# Shaping a nanobody against the sigma 54 core-binding domain

The target is an RNA polymerase sigma factor 54 core-binding domain-containing protein from Niallia circulans, possibly just one domain of it.

Target sequence: MNNPLIEVDQYIDEKINNLIDYVKSPSGNLYDFLLEQARFLNLSTLDFKYLSYFIYTVDENGYLSQPLESICSDFHIEKEKGEFILDILHGLEPAGIGARNLQESLLIQLQRKYSDNKLAQLIITDYFNLFASKKWRLIEKKLSVSIKKIQEIKDLIETLQPRPGL

Starting nanobody (VHH): QVQLQESGGGLVQPGGSLRLSCIASGRSISDLSVGWFRQVPGKERTFVSGIYVSDGSTYYVNSVKGRFTISRDRAKNTVYLQMNSLKPEDTAVYYCAAADVEDMKPYWGQGTQVTVSS

Predicted starting complex, target first:
């Protein structure tokens, strides 16, 4: 019996096995930790295998090691499906895992831990370069907020984990 | 099919301890992943700790490492969560879940309330 889903399933298994062979990290604990969480998400077998592949692309700092577009190309999947799988990964512990970069990781952490702090989220979303360059006066001027408020945001962001994979 | 029964929740002071139990019936948990999740009202259920029962591999979120210990007793078809050094932020409903690698459909218990308050 020919079943296209069986063919896709076998192809995905092959890609996952190849990635496992490539990953030389002795810290398999991160991948096992993420996979353990994934087992409880009530995913289809196919979506679990996609998520597993995304999990194995997470580097030791906790960032996605390849652009989403490249991962999707490797699996021959639509960008919308890839975004769906990545969104699932972003919901796992630790907060910020699987982000494309530091900015996204910090935003995911703020949205999960400090969802009511819209100013912090705005600063990371729209003023990240000014924030990272410590241009506090420019942020104060552009957002019409006090330096005391900016210090509160700085203190809050300092509680976040810049490398969630560690 | 597996049915899960949690017990051991309650009210405890900060710094105190509780031991949660998850007793399974209907099938052996020996080849399952078993996990503890917790839910604060108004938020999604979040992973706390898990164990792959066959080899005993354990997993913890960072906020509980060193304080919580998951363990298994295969003869009693039971998984435990020993919770030490409890903090007010540990207050939640705790759920036991079991997952079979093959069917990828988790089974959930009813939940047990843990309240950490002075």

The site is mostly helical, mixing the target's aromatic Phe33, Phe40 and Phe48 with its charged Asp32, Glu36 and Arg39. The binder meets it with all three CDR loops and with framework residues Phe37, Phe47 and Val61.

All structures and binding outcomes here are computed, not measured. Each candidate makes one or two swaps in the parent, the best binder so far. Numbering is sequential along each chain, with no antibody scheme applied.

## 1. Ala99Val

Q: Binder Ala99, in CDR3, rests against target Arg39 and Phe40. Is Ala99Val likely to gain or lose affinity?

A: Likely to lose a great deal, so the parent stays. No reliable binding pose emerges. Valine's branch may need more room than this spot offers.

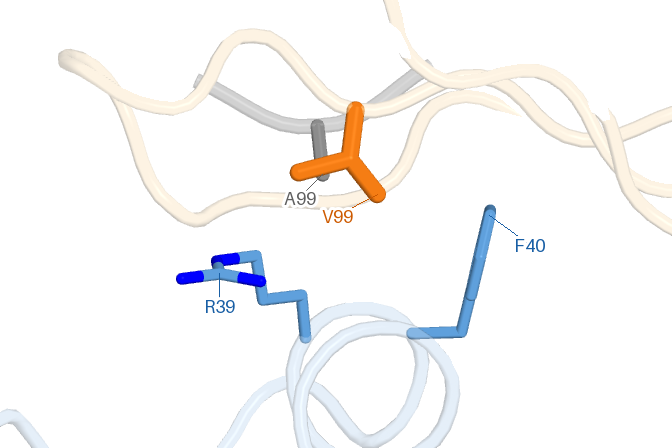
Ala99Val near target Arg39 and Phe40, with the old side chain gray, the new one orange and target residues blue. Here and below, any dashes link polar atoms that lie close in one sampled model; the text goes by what most predictions agree on, which may be fewer bonds.

## 2. Ile51Val and Tyr59His

Q: In the binder's CDR2, Ile51 grazes target Glu36, while Tyr59 lies across target Asp32, Phe33 and Glu36. Is Ile51Val with Tyr59His harmful or helpful?

A: Very harmful, by prediction, and both are dropped. The binder cannot be placed with confidence. Histidine's smaller, more polar ring may cover the helix poorly, or valine may loosen the binder's own packing.

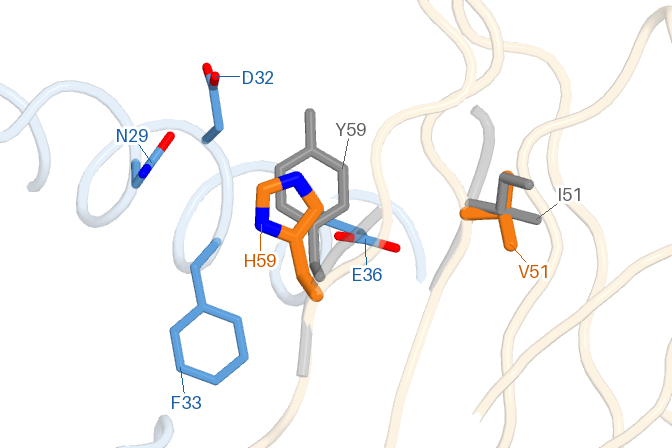
Tyr59His and Ile51Val with target Asn29, Asp32, Phe33 and Glu36.

## 3. Tyr59Phe and Ala99Trp

Q: Binder Tyr59 covers target Asp32, Phe33 and Glu36, and binder Ala99 meets target Arg39 and Phe40. Would Tyr59Phe with Ala99Trp be a step backward?

A: Yes, predicted binding worsens sharply, and the parent stands. No convincing complex forms. Given the valine result, crowding by tryptophan is plausible, though this pair does not isolate it.

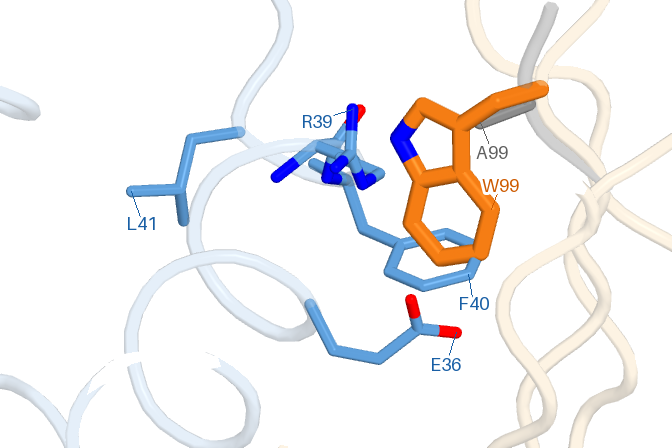
Ala99Trp laid onto the parent's pose, with target Glu36, Arg39, Phe40 and Leu41.

## 4. Val34Ser and Val101Ala

Q: Binder Val34, in CDR1, brushes target Glu36 and Phe40, and Val101, in CDR3, leans on target Arg39. Should Val34Ser with Val101Ala raise or lower affinity?

A: A steep fall is expected, so neither is kept. The pose becomes uncertain. Both swaps remove hydrophobic bulk, which may support the binder's fold or its contact with the arginine.

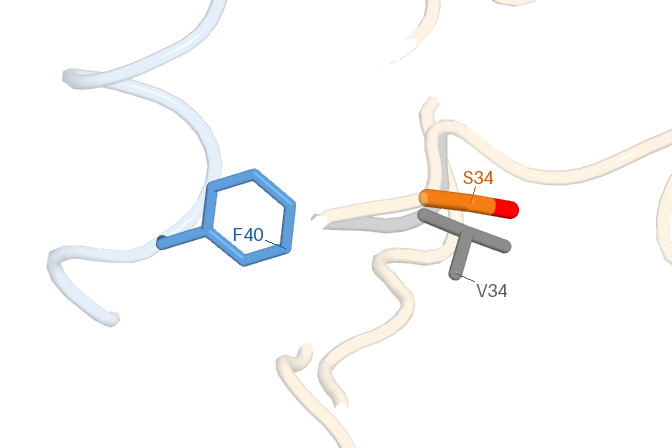
Val34Ser beside target Phe40.

## 5. Ser28Thr and Met104Leu

Q: Binder Ser28, in CDR1, has no lasting target contact, while Met104, in CDR3, touches target Phe48. Does Ser28Thr with Met104Leu hurt or help?

A: It is predicted to help, and this candidate becomes the parent. Binder Leu104 keeps the contact with target Phe48, and binder Thr28 stays off the interface. Leucine, less flexible than methionine, may settle on the ring more readily, but either swap could contribute.

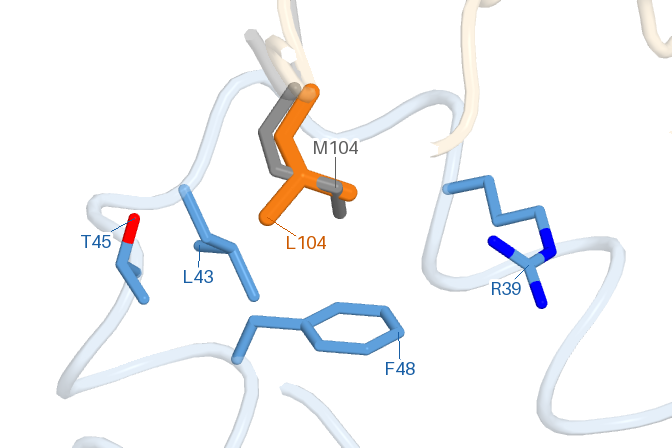
Met104Leu among target Arg39, Leu43, Thr45 and Phe48.

## 6. Ser33Ile

Q: Binder Ser33, in CDR1, hydrogen-bonds to target Glu36 and touches target Phe40. Would Ser33Ile set the binder back?

A: Yes, modelled binding is far worse, and serine stays. No dependable pose is found. Isoleucine cannot supply the hydroxyl's hydrogen bond and probably pushes nonpolar bulk against the carboxylate.

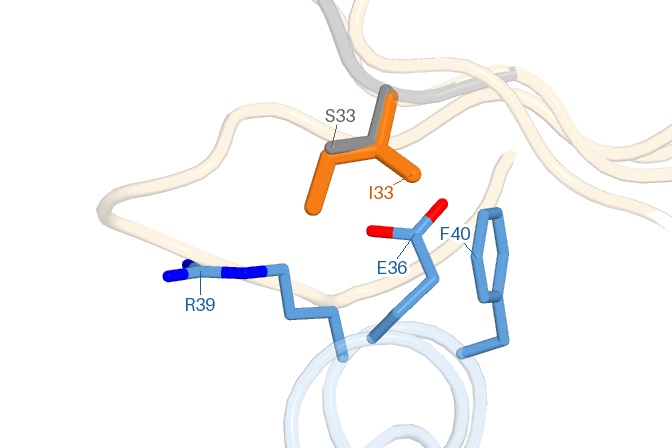
Ser33Ile laid onto the parent's pose, with target Glu36, Arg39 and Phe40.

## 7. Thr58Leu and Val101Glu

Q: Binder Thr58, in CDR2, makes no consistent target contact, and binder Val101 rests on target Arg39. Is Thr58Leu with Val101Glu likely to gain or lose affinity?

A: Likely to lose heavily, so the parent remains. Binder Glu101 makes a backbone hydrogen bond with target Arg39, but no salt bridge appears. Binder Leu58 stays clear, and binder Tyr59 loses its contact with target Glu36. Opposite charges may not make up for lost packing, although leucine could share the blame.

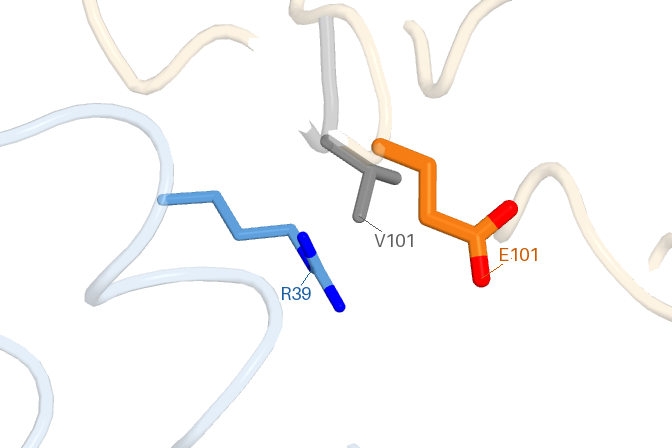
Val101Glu next to target Arg39.

## 8. Leu104Ile

Q: Binder Leu104 sits against target Phe48. Is Leu104Ile harmful or helpful?

A: Very harmful, the prediction suggests, and leucine is retained. The complex is no longer well defined. The two residues are isomers, so shape probably matters: isoleucine branches nearer the backbone and may distort the loop or miss the ring.

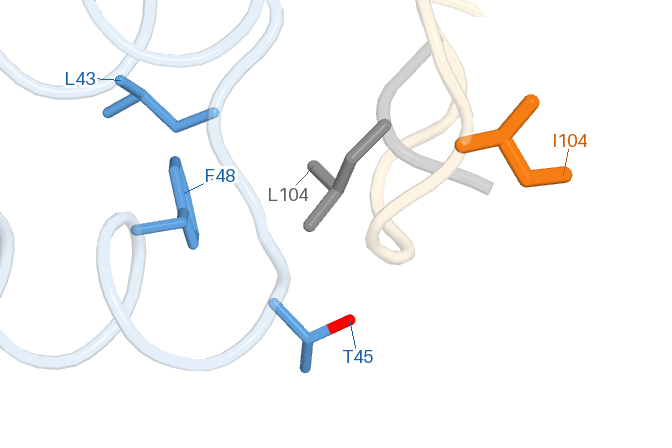
Leu104Ile with target Leu43, Thr45 and Phe48.

## 9. Tyr59Phe

Q: Binder Tyr59 spans target Asp32, Phe33 and Glu36. Would Tyr59Phe alone be a step backward?

A: No, predicted binding more or less stands still, and the parent is unchanged. Phenylalanine touches the same residues, so the hydroxyl seems dispensable. This also points to Ala99Trp as the likely trouble in candidate 3.

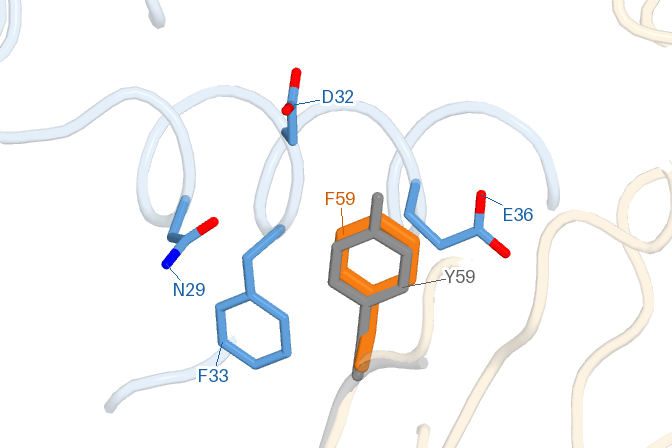
Tyr59Phe with target Asn29, Asp32, Phe33 and Glu36.

## 10. Tyr52His and Ala99Pro

Q: Binder Tyr52, in CDR2, skims target Glu36, and binder Ala99 abuts target Arg39 and Phe40. Which way should Tyr52His with Ala99Pro move affinity?

A: Far down, by prediction, so both are discarded. No trustworthy pose results. Proline removes a backbone NH and may bend CDR3 out of shape, though histidine's part is unknown.

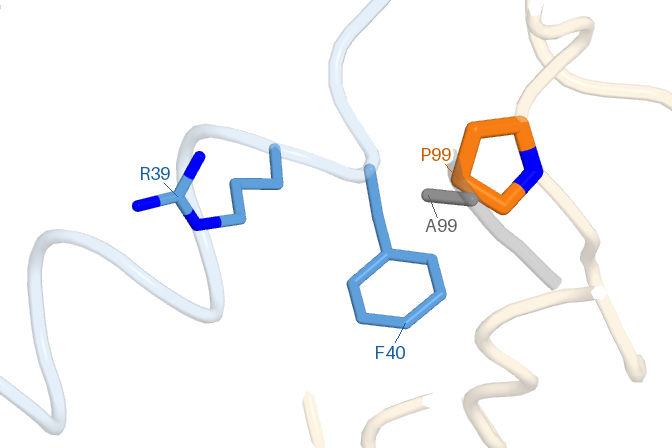
Ala99Pro beside target Arg39 and Phe40.

## 11. Val34Met and Tyr52Ser

Q: Binder Val34 lightly touches target Glu36 and Phe40, and binder Tyr52 just reaches that glutamate. Is Val34Met with Tyr52Ser harmful or helpful?

A: Helpful, as modelled, and both enter the parent. Binder Met34 grazes only target Phe40, while binder Ser52 still skims target Glu36. These faint contacts do not explain the gain, and neither swap can be credited alone.

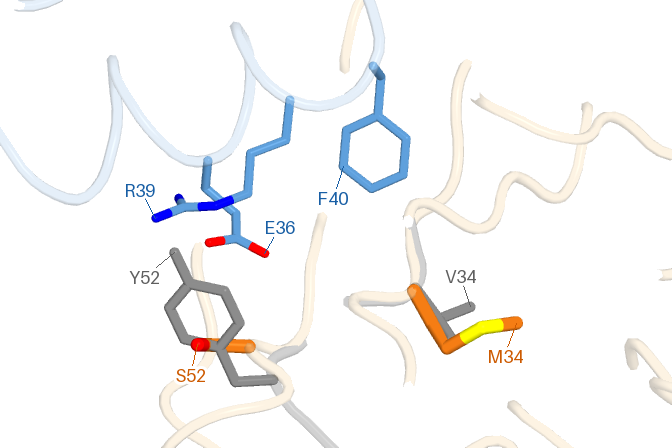
Tyr52Ser and Val34Met with target Glu36, Arg39 and Phe40.

## 12. Tyr59Trp and Ala98Thr

Q: Binder Tyr59 lies on target Asp32, Phe33 and Glu36, and Ala98, in CDR3, brushes target Phe40. Would Tyr59Trp with Ala98Thr lose ground?

A: Yes, computed binding worsens greatly, and the parent holds. Tryptophan keeps the old contacts and adds target Asn29, while threonine still brushes target Phe40. The contacts do not explain the loss; the larger ring or the new branch in CDR3 may introduce strain.

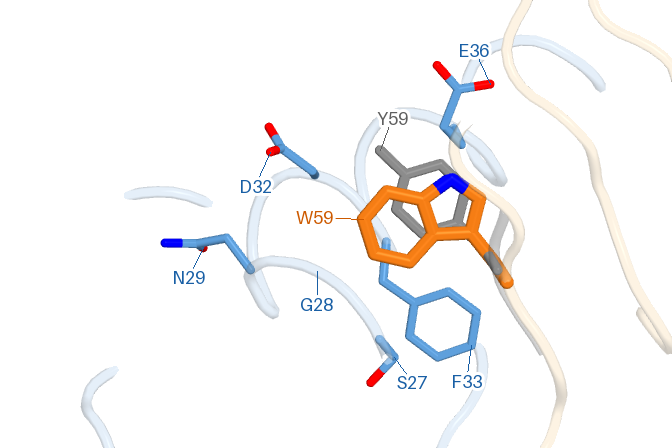
Tyr59Trp with target Ser27, Gly28, Asn29, Asp32, Phe33 and Glu36.

## 13. Ser33Thr and Tyr59Lys

Q: Binder Ser33 hydrogen-bonds to target Glu36, and binder Tyr59 covers target Asp32, Phe33 and Glu36. Is Ser33Thr with Tyr59Lys likely to gain or lose affinity?

A: Likely to lose it, so neither is adopted. The binder takes a different pose, with threonine against target Phe40, the hydrogen bond gone and lysine lacking a stable partner. Despite the nearby acids, a flexible positive chain may be a poor substitute for a ring, though either swap could cause the shift.

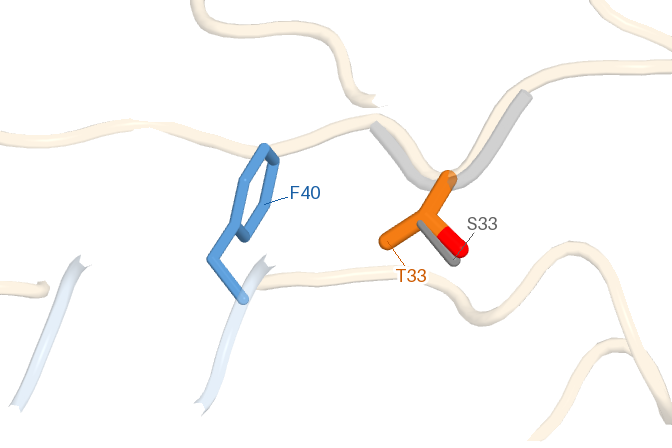
Ser33Thr near target Phe40, with the parent laid onto the new pose.

## 14. Asp55Gly

Q: Binder Asp55, in CDR2, has no persistent contact with the target. Does Asp55Gly hurt or help?

A: Neither, by prediction, and the parent keeps aspartate. Glycine also stays off the interface, suggesting that this side chain contributes little.

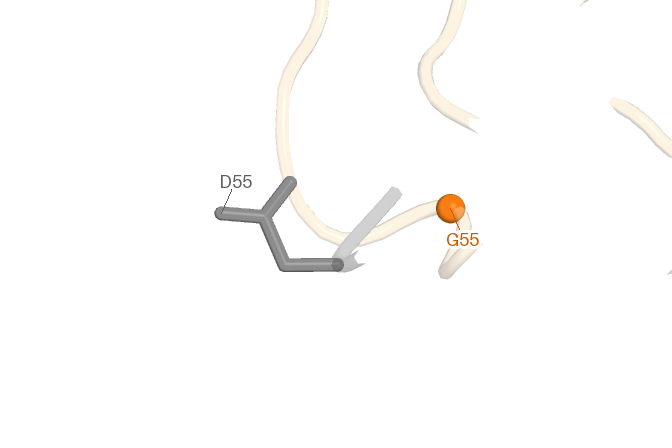
Asp55Gly with the parent laid onto the new pose and no target residue close enough to draw.

## 15. Pro106Ala

Q: Binder Pro106, in CDR3, nestles against target Phe40 and Asn42. Would Pro106Ala be a step backward?

A: No, it is a predicted step forward and becomes the parent. Alanine keeps the contact with target Phe40 and gains a backbone hydrogen bond to target Asn42. Unlike proline, it has a backbone NH to donate, which plausibly explains the benefit.

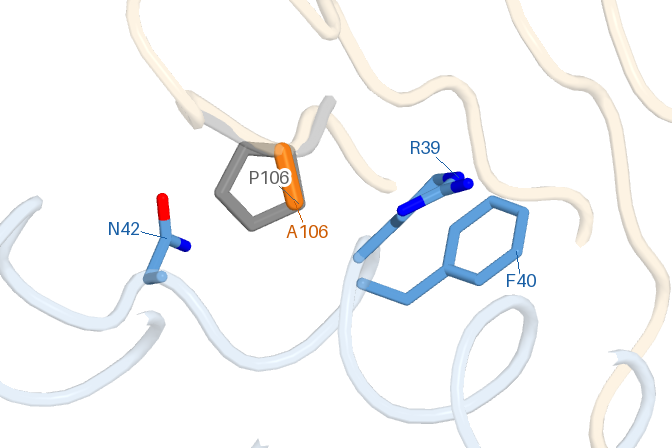
Pro106Ala with target Arg39, Phe40 and Asn42.

## 16. Ser52Asn and Leu104Arg

Q: Binder Ser52 grazes target Glu36, and binder Leu104 now meets target Thr45 and Phe48. Should Ser52Asn with Leu104Arg raise or lower affinity?

A: Likely neither; predicted affinity holds, and the parent stays. Asparagine touches and hydrogen-bonds to target Glu36, while arginine keeps target Phe48 but loses target Thr45. Arginine's long stem may partly mimic leucine, or a gain and a loss may cancel.

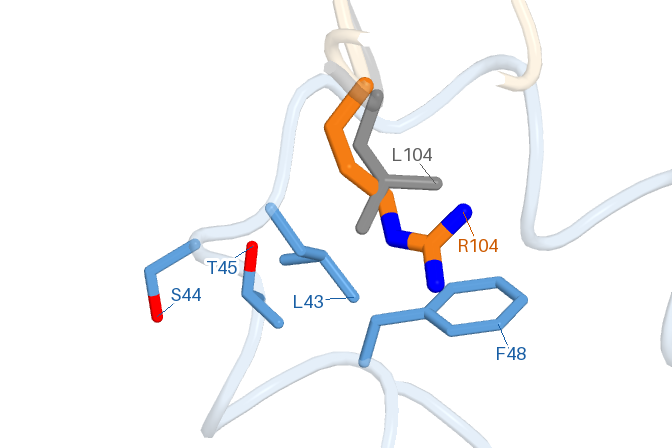
Leu104Arg with target Leu43, Ser44, Thr45 and Phe48.

## 17. Thr58Leu and Ala106Pro

Q: Binder Thr58 has no regular target partner, while binder Ala106 touches target Phe40 and makes a backbone hydrogen bond to target Asn42. Is Thr58Leu with Ala106Pro harmful or helpful?

A: Harmful, as computed, and both are set aside. Leucine stays off the target, and proline touches both target residues without the hydrogen bond. Binder Ser52 gains a hydrogen bond to target Glu36, but framework Lys43 loses one to the backbone of target Arg112. Candidate 15 makes proline the likelier cause, though leucine may contribute.

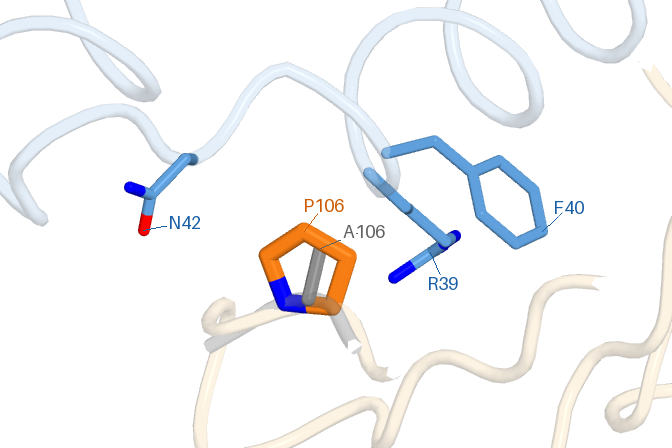
Ala106Pro with target Arg39, Phe40 and Asn42.

## 18. Ala97Asp and Ala98Leu

Q: In the binder's CDR3, Ala97 presses on target Phe40 and Ala98 just brushes it. Would Ala97Asp with Ala98Leu set the binder back?

A: Yes, predicted binding worsens severely, and neither is kept. No clear pose emerges. Burying a charge against the aromatic ring is probably costly, and leucine may crowd the loop's base.

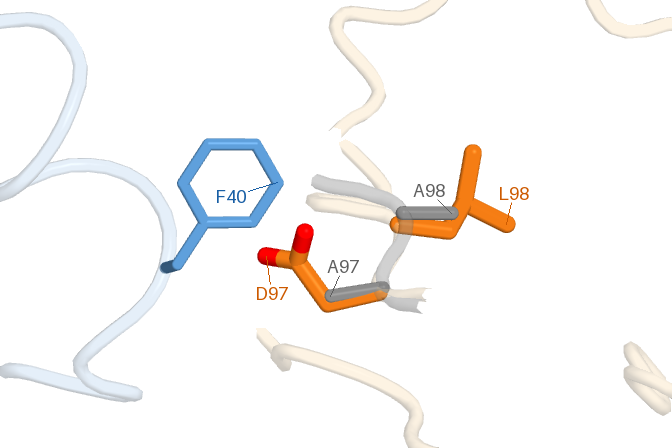
Ala97Asp and Ala98Leu laid onto the parent's pose, beside target Phe40.

## What this target wants from a binder

The best design is candidate 15, which carries Ser28Thr, Val34Met, Tyr52Ser, Met104Leu and Pro106Ala. It is predicted to bind far better than the start, with a confidently modelled interface.

Final sequence: QVQLQESGGGLVQPGGSLRLSCIASGRTISDLSMGWFRQVPGKERTFVSGISVSDGSTYYVNSVKGRFTISRDRAKNTVYLQMNSLKPEDTAVYYCAAADVEDLKAYWGQGTQVTVSS

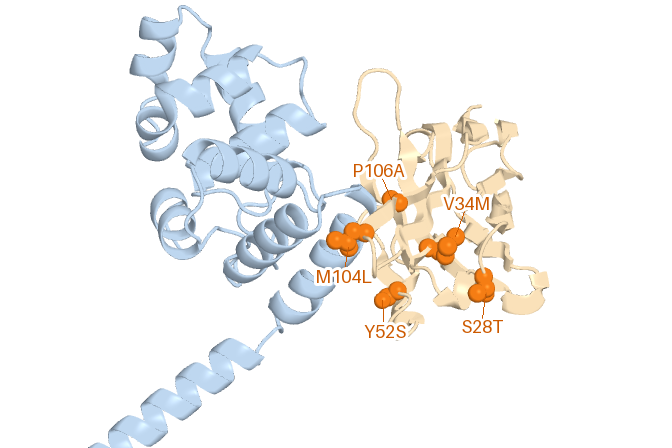
The final complex, with the target pale blue, the binder pale orange and side chains that differ from the start as orange spheres.

The predictions favor a snug nonpolar pocket around target Phe40, built from binder Phe37, Ala97, Ala99 and Ala106. Small side chains suit those CDR3 positions, with the backbone at 106 free to bond to target Asn42. Nearby, binder Val101 rests on target Arg39, and binder Leu104 covers target Thr45 and Phe48.

They also favor a small hydrogen-bond donor, binder Ser33, facing target Glu36, and tyrosine or phenylalanine at binder position 59 over target Asp32, Phe33 and Glu36. The binder's framework, never varied here, completes the interface: its Phe47 meets target Phe33 and Gln37, its Val61 meets target Glu93, and its Lys43 bonds to the backbone of target Arg112.

In the binder, the predictions argue most directly against isoleucine at 33 or 104, valine at 99 and proline at 106. Paired swaps add less certain warnings against tryptophan or proline at 99, aspartate at 97, larger residues at 98, alanine or glutamate at 101, and histidine, lysine or tryptophan at 59.